Student: What are the two sequences?

Tutor: The target is a HIRAN protein from Prolixibacteraceae: MNRFDFIKRIFLSGAAALVAKHAGAGVPERTTEIYLNSPYIAGFKYYNGSELEKHLKKNDELTLQRQPENPHDYFAVEVFRKNQKLGYLPRTDNKIVARMMDQGVKVKARIRSIDPEAQPFKRVKIRVYSEIKTGKM

The starting binder is a nanobody, numbered sequentially along its chain: EVQLVESGGGLVQAGGSLGLSCSASGLTSSIISMGWYRQAPGKQREFVARILSDGSTGYADTVKGRFTISRDNAKNTVYLQMNSLKPEDTAVYYCSSYVESGEQYWGQGTLVTVSS

Here is the predicted structure of the unmutated complex.
């Protein structure tokens, strides 16, 4: 069972609701993070990356957006910091994420590391993940 | 509560024009993009057009040159001008918005019928 099959089973089975028993009464709704992959942002040099690089830091929240009209990749997934585009998920790592997003699964990202001295295609590494609710118990 | 409300749908003859609008309300997070999808009977919903907060746009190949998306950021409103309409443009048109929190919101849809 690969990571994506495991995630699909969690969403379909509903068993994650029992994991929340330790949350206690009155605790706000909790989420569990399901790791998907940790790619580098593709195309970083060609978008706002060079202007924004000095403002990026580890753990910055990033937003993913599907771009099915992309003429080169139907599975394109764009990466944003706030409202500014940083680039894409790499083609080698985007198909399953794109299909999950198209099915309504919330997929998020955050910056894992930044290496200003690396080539642009290895400069910003991100963590891509999904969140599931584990209940209010 | 987030609401996207479309308007402007209706019946139009082939070769004609029609304008759609969509207003977003109740947002607690800033908009990254607004756009339009459409769904014809018995078909999958398909992308039509989108506009980012910086004004950049994207279009499906099937509508390029005929459709124009624009926005009024002060009102959180997006417009779709549809020219040279064809019977195959007949569909329910849905407004959609991506926001910085990672959510994607959808409107209820507005019917566009293009008669031959």
């Amino acid at each position: 069972m690969n990571r994506f099959d495991f995630i699909k089973r969690i969403f379909l089975s509903g068993a994650a609701a029992l994991v929340a028993k330790h949350a206690g009464a009155g605790v706000p709704e909790r989420t569990t993070e399901i790791y998907l992959n940790s790619p580098y942002i593709a195309g970083f040099k060609y978008y706002n990356g060079s202007e924004l690089e000095k403002h990026l830091k580890k753990n910055d929240e990033l937003t993913l957006q599907r771009q099915p009209e992309n003429p080169h990749d139907y599975f394109a997934v764009e990466v944003f910091r706030k409202n500014q585009k940083l680039g894409y998920l790499p083609r080698t790592d985007n198909k399953i994420v794109a299909r999950m997003m198209d099915q309504g699964v919330k997929v998020k990202a955050r910056i894992r590391s930044i290496d200003p001295e690396a080539q642009p295609f290895k400069r910003v590494k991100i963590r891509v993940y999904s969140e599931i609710k584990t209940g209010k118990m | 509560e987030v609401q996207l409300v479309e308007s402007g749908g209706g019946l139009v003859q082939a070769g004609g024009s029609l304008g759609l609008s969509c207003s977003a309300s109740g947002l607690t997070s800033s908009i990254i993009s607004m756009g339009w999808y459409r769904q014809a009977p018995g078909k999958q919903r398909e992308f039509v057009a989108r506009i980012l907060s910086d004004g950049s746009t994207g279009y499906a190949d099937t509508v390029k040159g005929r459709f124009t998306i624009s926005r009024d950021n002060a009102k959180n409103t997006v417009y779709l001008q549809m020219n040279s309409l064809k019977p195959e443009d007949t569909a329910v048109y849905y407004c959609s918005s991506y926001v910085e929190s990672g959510e994607q919101y959808w409107g209820q849809g507005t019917l566009v019928t293009v008669s031959s």

All the structures and binding effects we discuss come from computation, not measurement.

Student: Where does the nanobody sit?

Tutor: It covers the target's strand residues T63, Q65, E78 and F80 and neighboring loops. In CDR1, I32 rests against target T63 and F80, and S33 hydrogen bonds to Q65. In CDR2, R50 forms salt bridges with target E69 and E78, L52 meets F80, and S53 hydrogen bonds to N83. In CDR3, Y98 lies against target Q65, E100 contacts T63, K82 and N83, and E103 pairs with K106. Framework F47 touches target P68 and E69.

Student: What does G to Q at position 102 do?

Tutor: Predicted affinity is essentially unchanged. This CDR3 glycine grazes target T63 and K106, while glutamine leans against T63 and K108, and binder Y98 gains a hydrogen bond to the target's L64 backbone. The extra contacts bring no clear benefit, so the starting design stays.

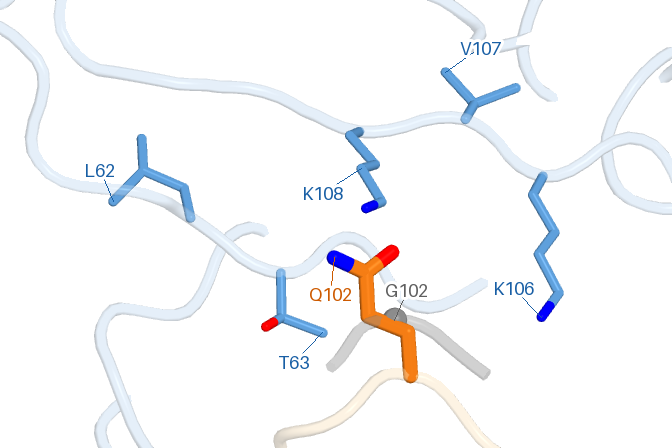
G to Q at position 102, with the old side chain gray, the new one orange, and target residues including T63, K106 and K108 blue. Here and below, any dashes link polar atoms that lie close in one sampled model; the text goes by what most predictions agree on, which may be fewer bonds.

Student: What about Y to R at position 98?

Tutor: It is predicted to impair binding. Tyrosine lies against target Q65, but with arginine the binder cannot be placed reliably. A flexible, charged side chain may be a poor substitute for a flat ring here, and we keep tyrosine.

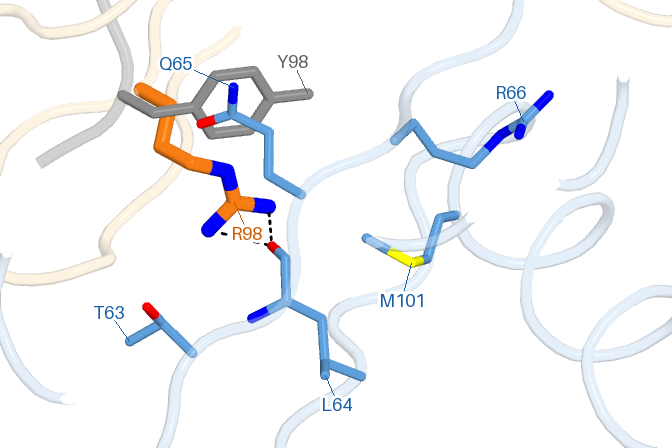
Y to R at position 98, with target T63, L64, Q65 and R66.

Student: And Q to Y at position 104?

Tutor: The modelled interaction gets stronger. This CDR3 glutamine has no lasting contact, whereas tyrosine hydrogen bonds to target Q65, plausibly helped by its longer reach. The binder also shifts: S53 engages target N83 more fully, Y98 bonds to the L64 backbone, and F47 leaves P68. This variant becomes the best design so far.

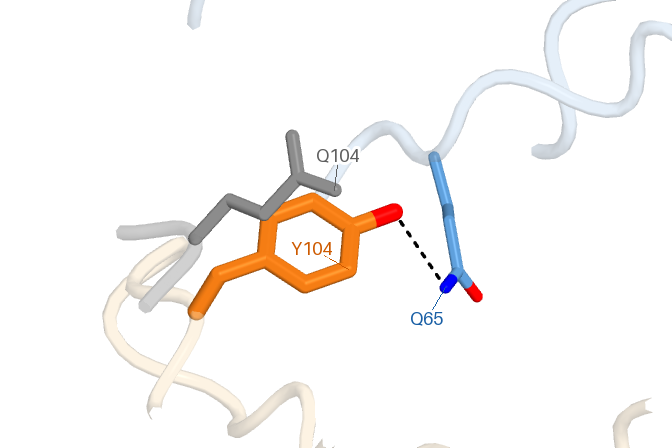
Q to Y at position 104, with target Q65.

Student: Suppose we combine R to K at position 50 with Y to A at position 104.

Tutor: Predicted affinity decreases sharply. Binder R50 bonds to target Q65 and pairs with both E69 and E78, despite the nearby positive K85. Lysine keeps only E69 of those partners and adds a bond to the R66 backbone. Alanine loses the tyrosine's bond to Q65.

The binder moves, bringing its Y37 and R45 to target D102 and Q103, while I32 and S33 lose their contacts. Arginine's broad tip probably bridges several partners better than lysine can, but the two mutations cannot be judged separately. Neither is kept.

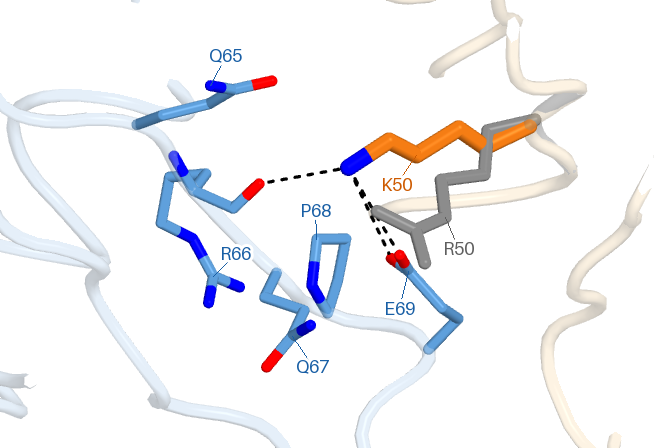
R to K at position 50, with the old binder laid onto the new pose and target Q65, R66 and E69 among the residues drawn.

Student: How about Y to L at position 59 together with Y to M at position 98?

Tutor: The pair is predicted to destabilize the complex severely. Y59 in CDR2 only brushes target E69, while Y98 covers T63, L64 and Q65. The variant has no dependable docking arrangement. Losing the ring at 98 is a plausible cause, though position 59 may contribute, and both tyrosines stay.

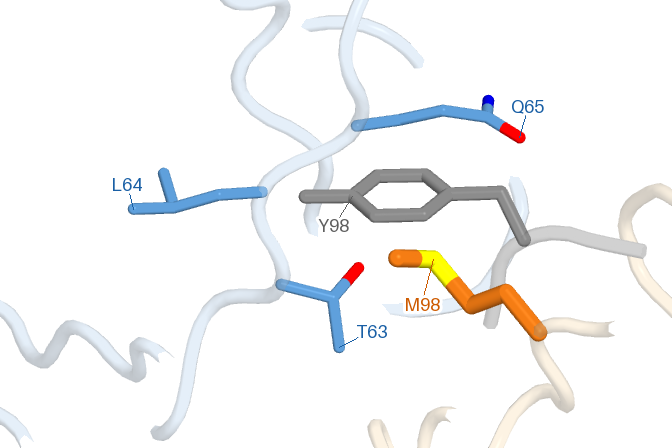
Y to M at position 98, with target T63, L64 and Q65.

Student: What happens with G to N at position 58 plus Y to F at position 98?

Tutor: Together they are predicted to improve binding. In CDR2, G58 skims target E69, and asparagine finds no regular partner. Phenylalanine keeps the ring against target T63 and Q65 but gives up the contact and hydrogen bond with L64, so that bond appears dispensable. The contacts don't explain the gain, and neither mutation can take the credit alone. Both enter the best design so far.

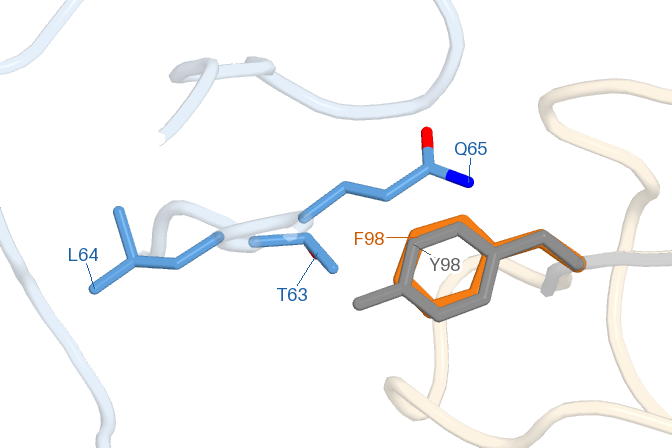
Y to F at position 98, with the old binder laid onto the new pose beside target T63, L64 and Q65.

Student: What does F to W at position 98 give?

Tutor: The modelled interaction gets much weaker. Phenylalanine sits against target T63 and Q65, but with tryptophan the binder's position becomes uncertain. The double ring may be too bulky for this spot, and phenylalanine stays.

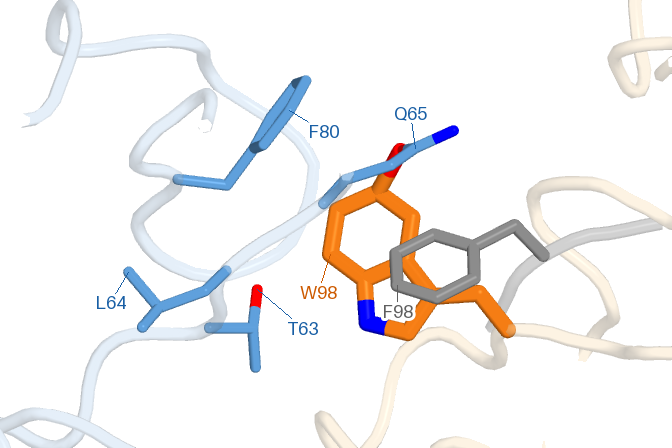
F to W at position 98, with target T63, L64, Q65 and F80.

Student: And F to V at position 98?

Tutor: That is predicted to impair binding heavily, again leaving no trustworthy placement. Valine is hydrophobic, but probably too short to cover target T63 and Q65. Taken together, the variants suggest that this position needs a single flat ring, so we keep phenylalanine.

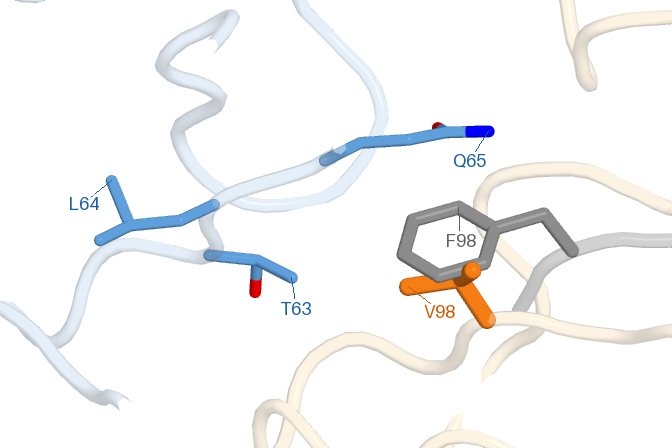
F to V at position 98, with target T63, L64 and Q65.

Student: What about S to N at position 33?

Tutor: Predicted affinity increases. In the best design so far, this CDR1 serine only just reaches target Q65, whereas asparagine hydrogen bonds to it. The longer side chain probably closes the gap, and two amides can pair as donor and acceptor. The binder shifts and its E100 loses a bond to the target's N83 backbone, but the mutation is carried forward.

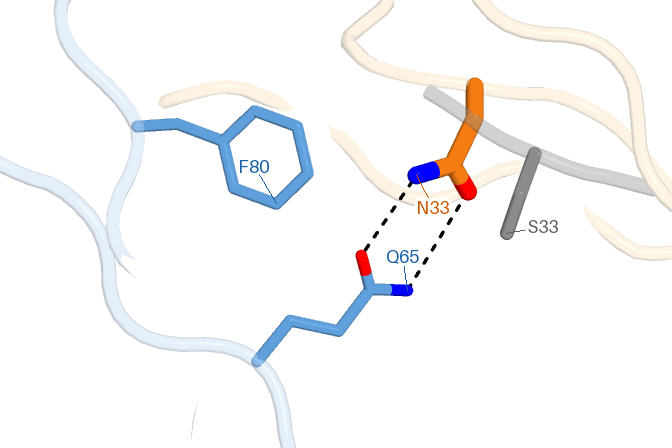
S to N at position 33, with target Q65 and F80.

Student: How does T to R at position 28 fare?

Tutor: The modelled interaction stays about as strong. Neither side chain makes consistent contact with the target from this CDR1 position, so the added charge seems to have no partner. Threonine remains.

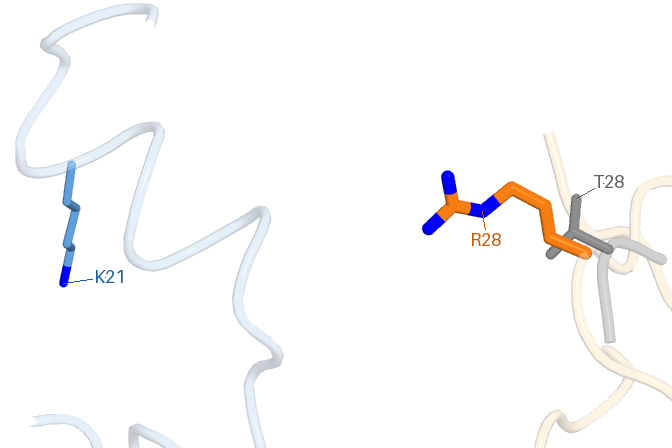
T to R at position 28, with target K21.

Student: And S to T at position 30?

Tutor: It makes little difference to predicted binding. This CDR1 serine has no stable contact, while threonine touches target N83. Such a small addition at the rim apparently matters little, and we retain serine.

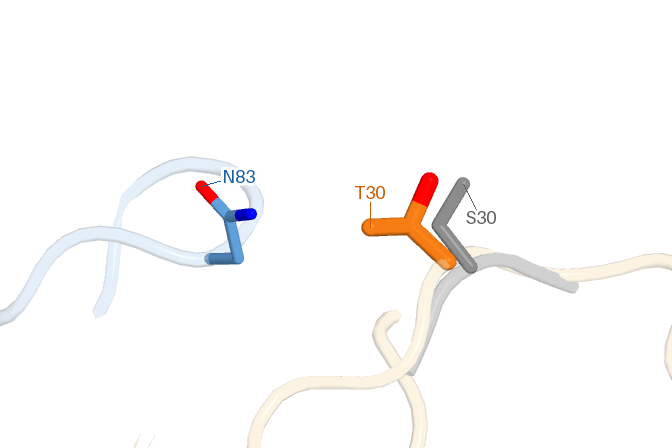
S to T at position 30, with target N83.

Student: What comes of I to T at position 32?

Tutor: A large decrease in predicted affinity. Isoleucine nestles against target T63, F80 and N83, while threonine keeps the last two and loses T63. Being smaller and more polar, it likely fills the space beside F80's ring less well. Isoleucine stays.

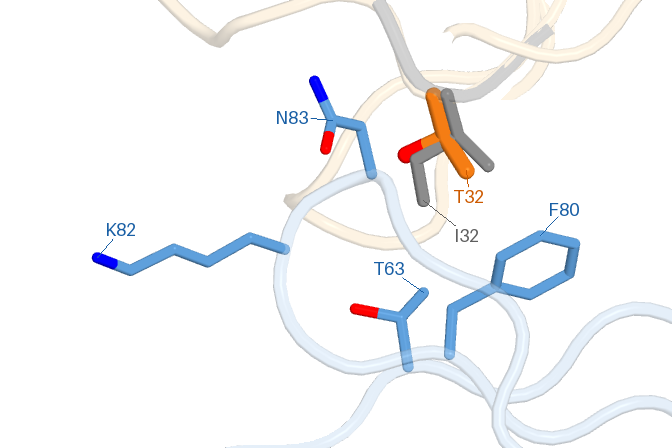
I to T at position 32, with target T63, F80, K82 and N83.

Student: What if I to F at position 31 comes with N to H at position 33?

Tutor: They are predicted to destabilize the complex greatly. Binder I31 has only a glancing contact with target N83, and N33 bonds to Q65. With both replaced, no convincing arrangement emerges. Either new ring might crowd CDR1, or histidine might miss the bond to Q65. Both mutations are dropped.

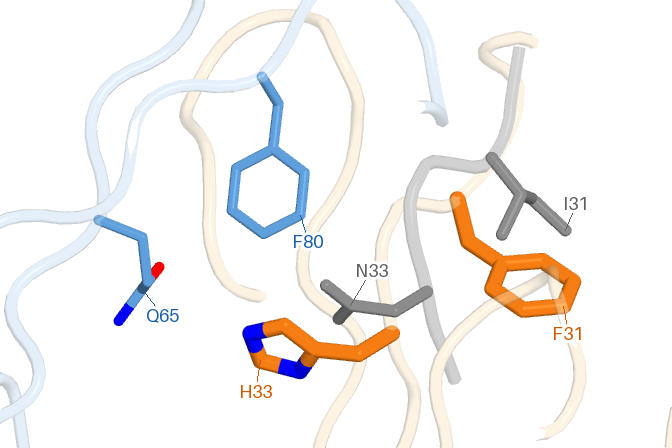
N to H at position 33 and I to F at position 31, with target Q65 and F80.

Student: And N to I at position 33 with S to E at position 101?

Tutor: The modelled interaction gets far weaker, and where the binder sits is unclear. Isoleucine's side chain cannot replace asparagine's hydrogen bond to target Q65, which may explain the loss. However, S101 in CDR3 lightly touches target K106, and glutamate there could also be responsible. We keep neither.

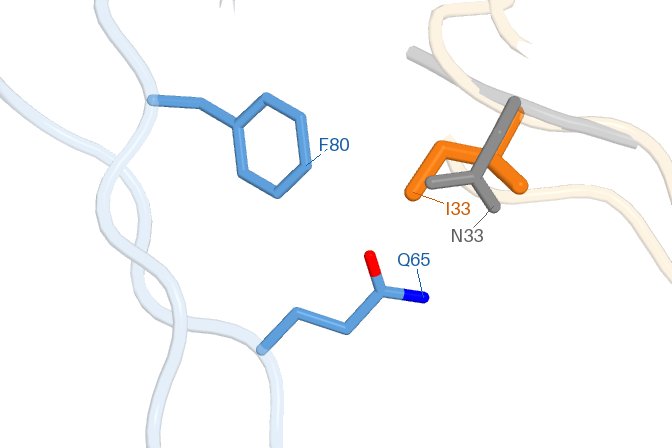
N to I at position 33, with the variant laid onto the earlier design's pose beside target Q65 and F80.

Student: What does E to D at position 100 do?

Tutor: Predicted affinity holds roughly steady. The shorter aspartate loses contact with target K82, but the binder's backbone still hydrogen bonds to T63. The binder shifts, and the backbone of its S101 gains a bond to target K106. These changes may offset one another, and glutamate stays.

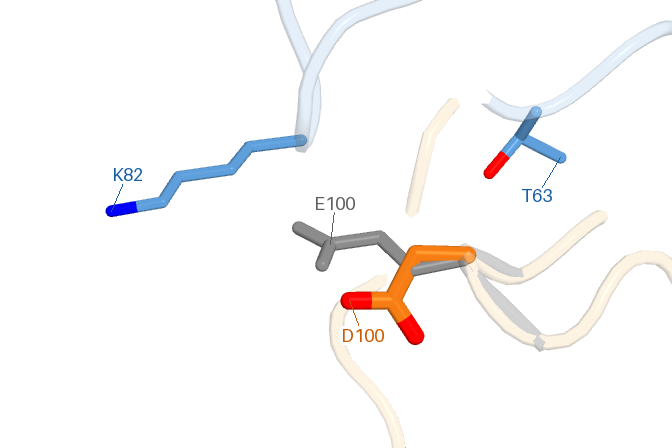
E to D at position 100, with the old binder laid onto the new pose beside target T63 and K82.

Student: Which design is best overall?

Tutor: The one with S to N at position 33, G to N at position 58, Y to F at position 98 and Q to Y at position 104. It is predicted to bind far better than the start, with a confidently modelled interface.

Its sequence is: EVQLVESGGGLVQAGGSLGLSCSASGLTSSIINMGWYRQAPGKQREFVARILSDGSTNYADTVKGRFTISRDNAKNTVYLQMNSLKPEDTAVYYCSSFVESGEYYWGQGTLVTVSS

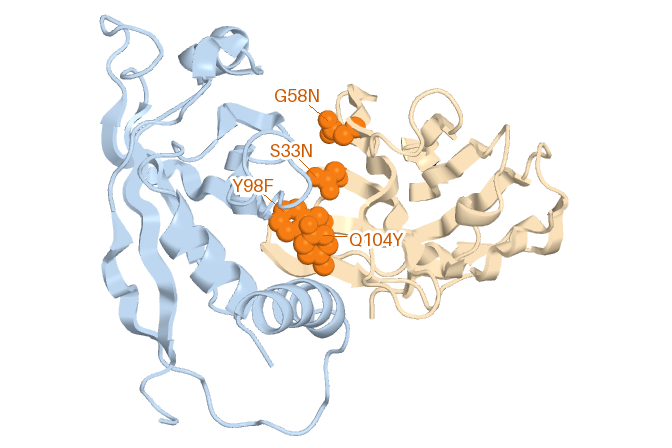
The final complex, with the target pale blue, the binder pale orange, and side chains that differ from the start as orange spheres.

Student: So what does this target want from a binder?

Tutor: The predictions favor surrounding target Q65 with hydrogen bonding partners: asparagine at binder position 33, arginine at 50, which also pairs with target E78, and tyrosine at 104. They favor a single aromatic ring at 98 against target T63 and Q65, and hydrophobic isoleucine at 32 against T63 and F80. Binder L52 beside target F80 and S53 bonded to N83 round out the interface, though neither is varied here.

The substitutions at binder positions 28, 30, 100 and 102 offer little predicted benefit. The ones to avoid are arginine, tryptophan or valine at 98 and threonine at 32. Lysine at 50, alanine at 104, methionine at 98, and histidine or isoleucine at 33 also look risky, although each appears only alongside another mutation.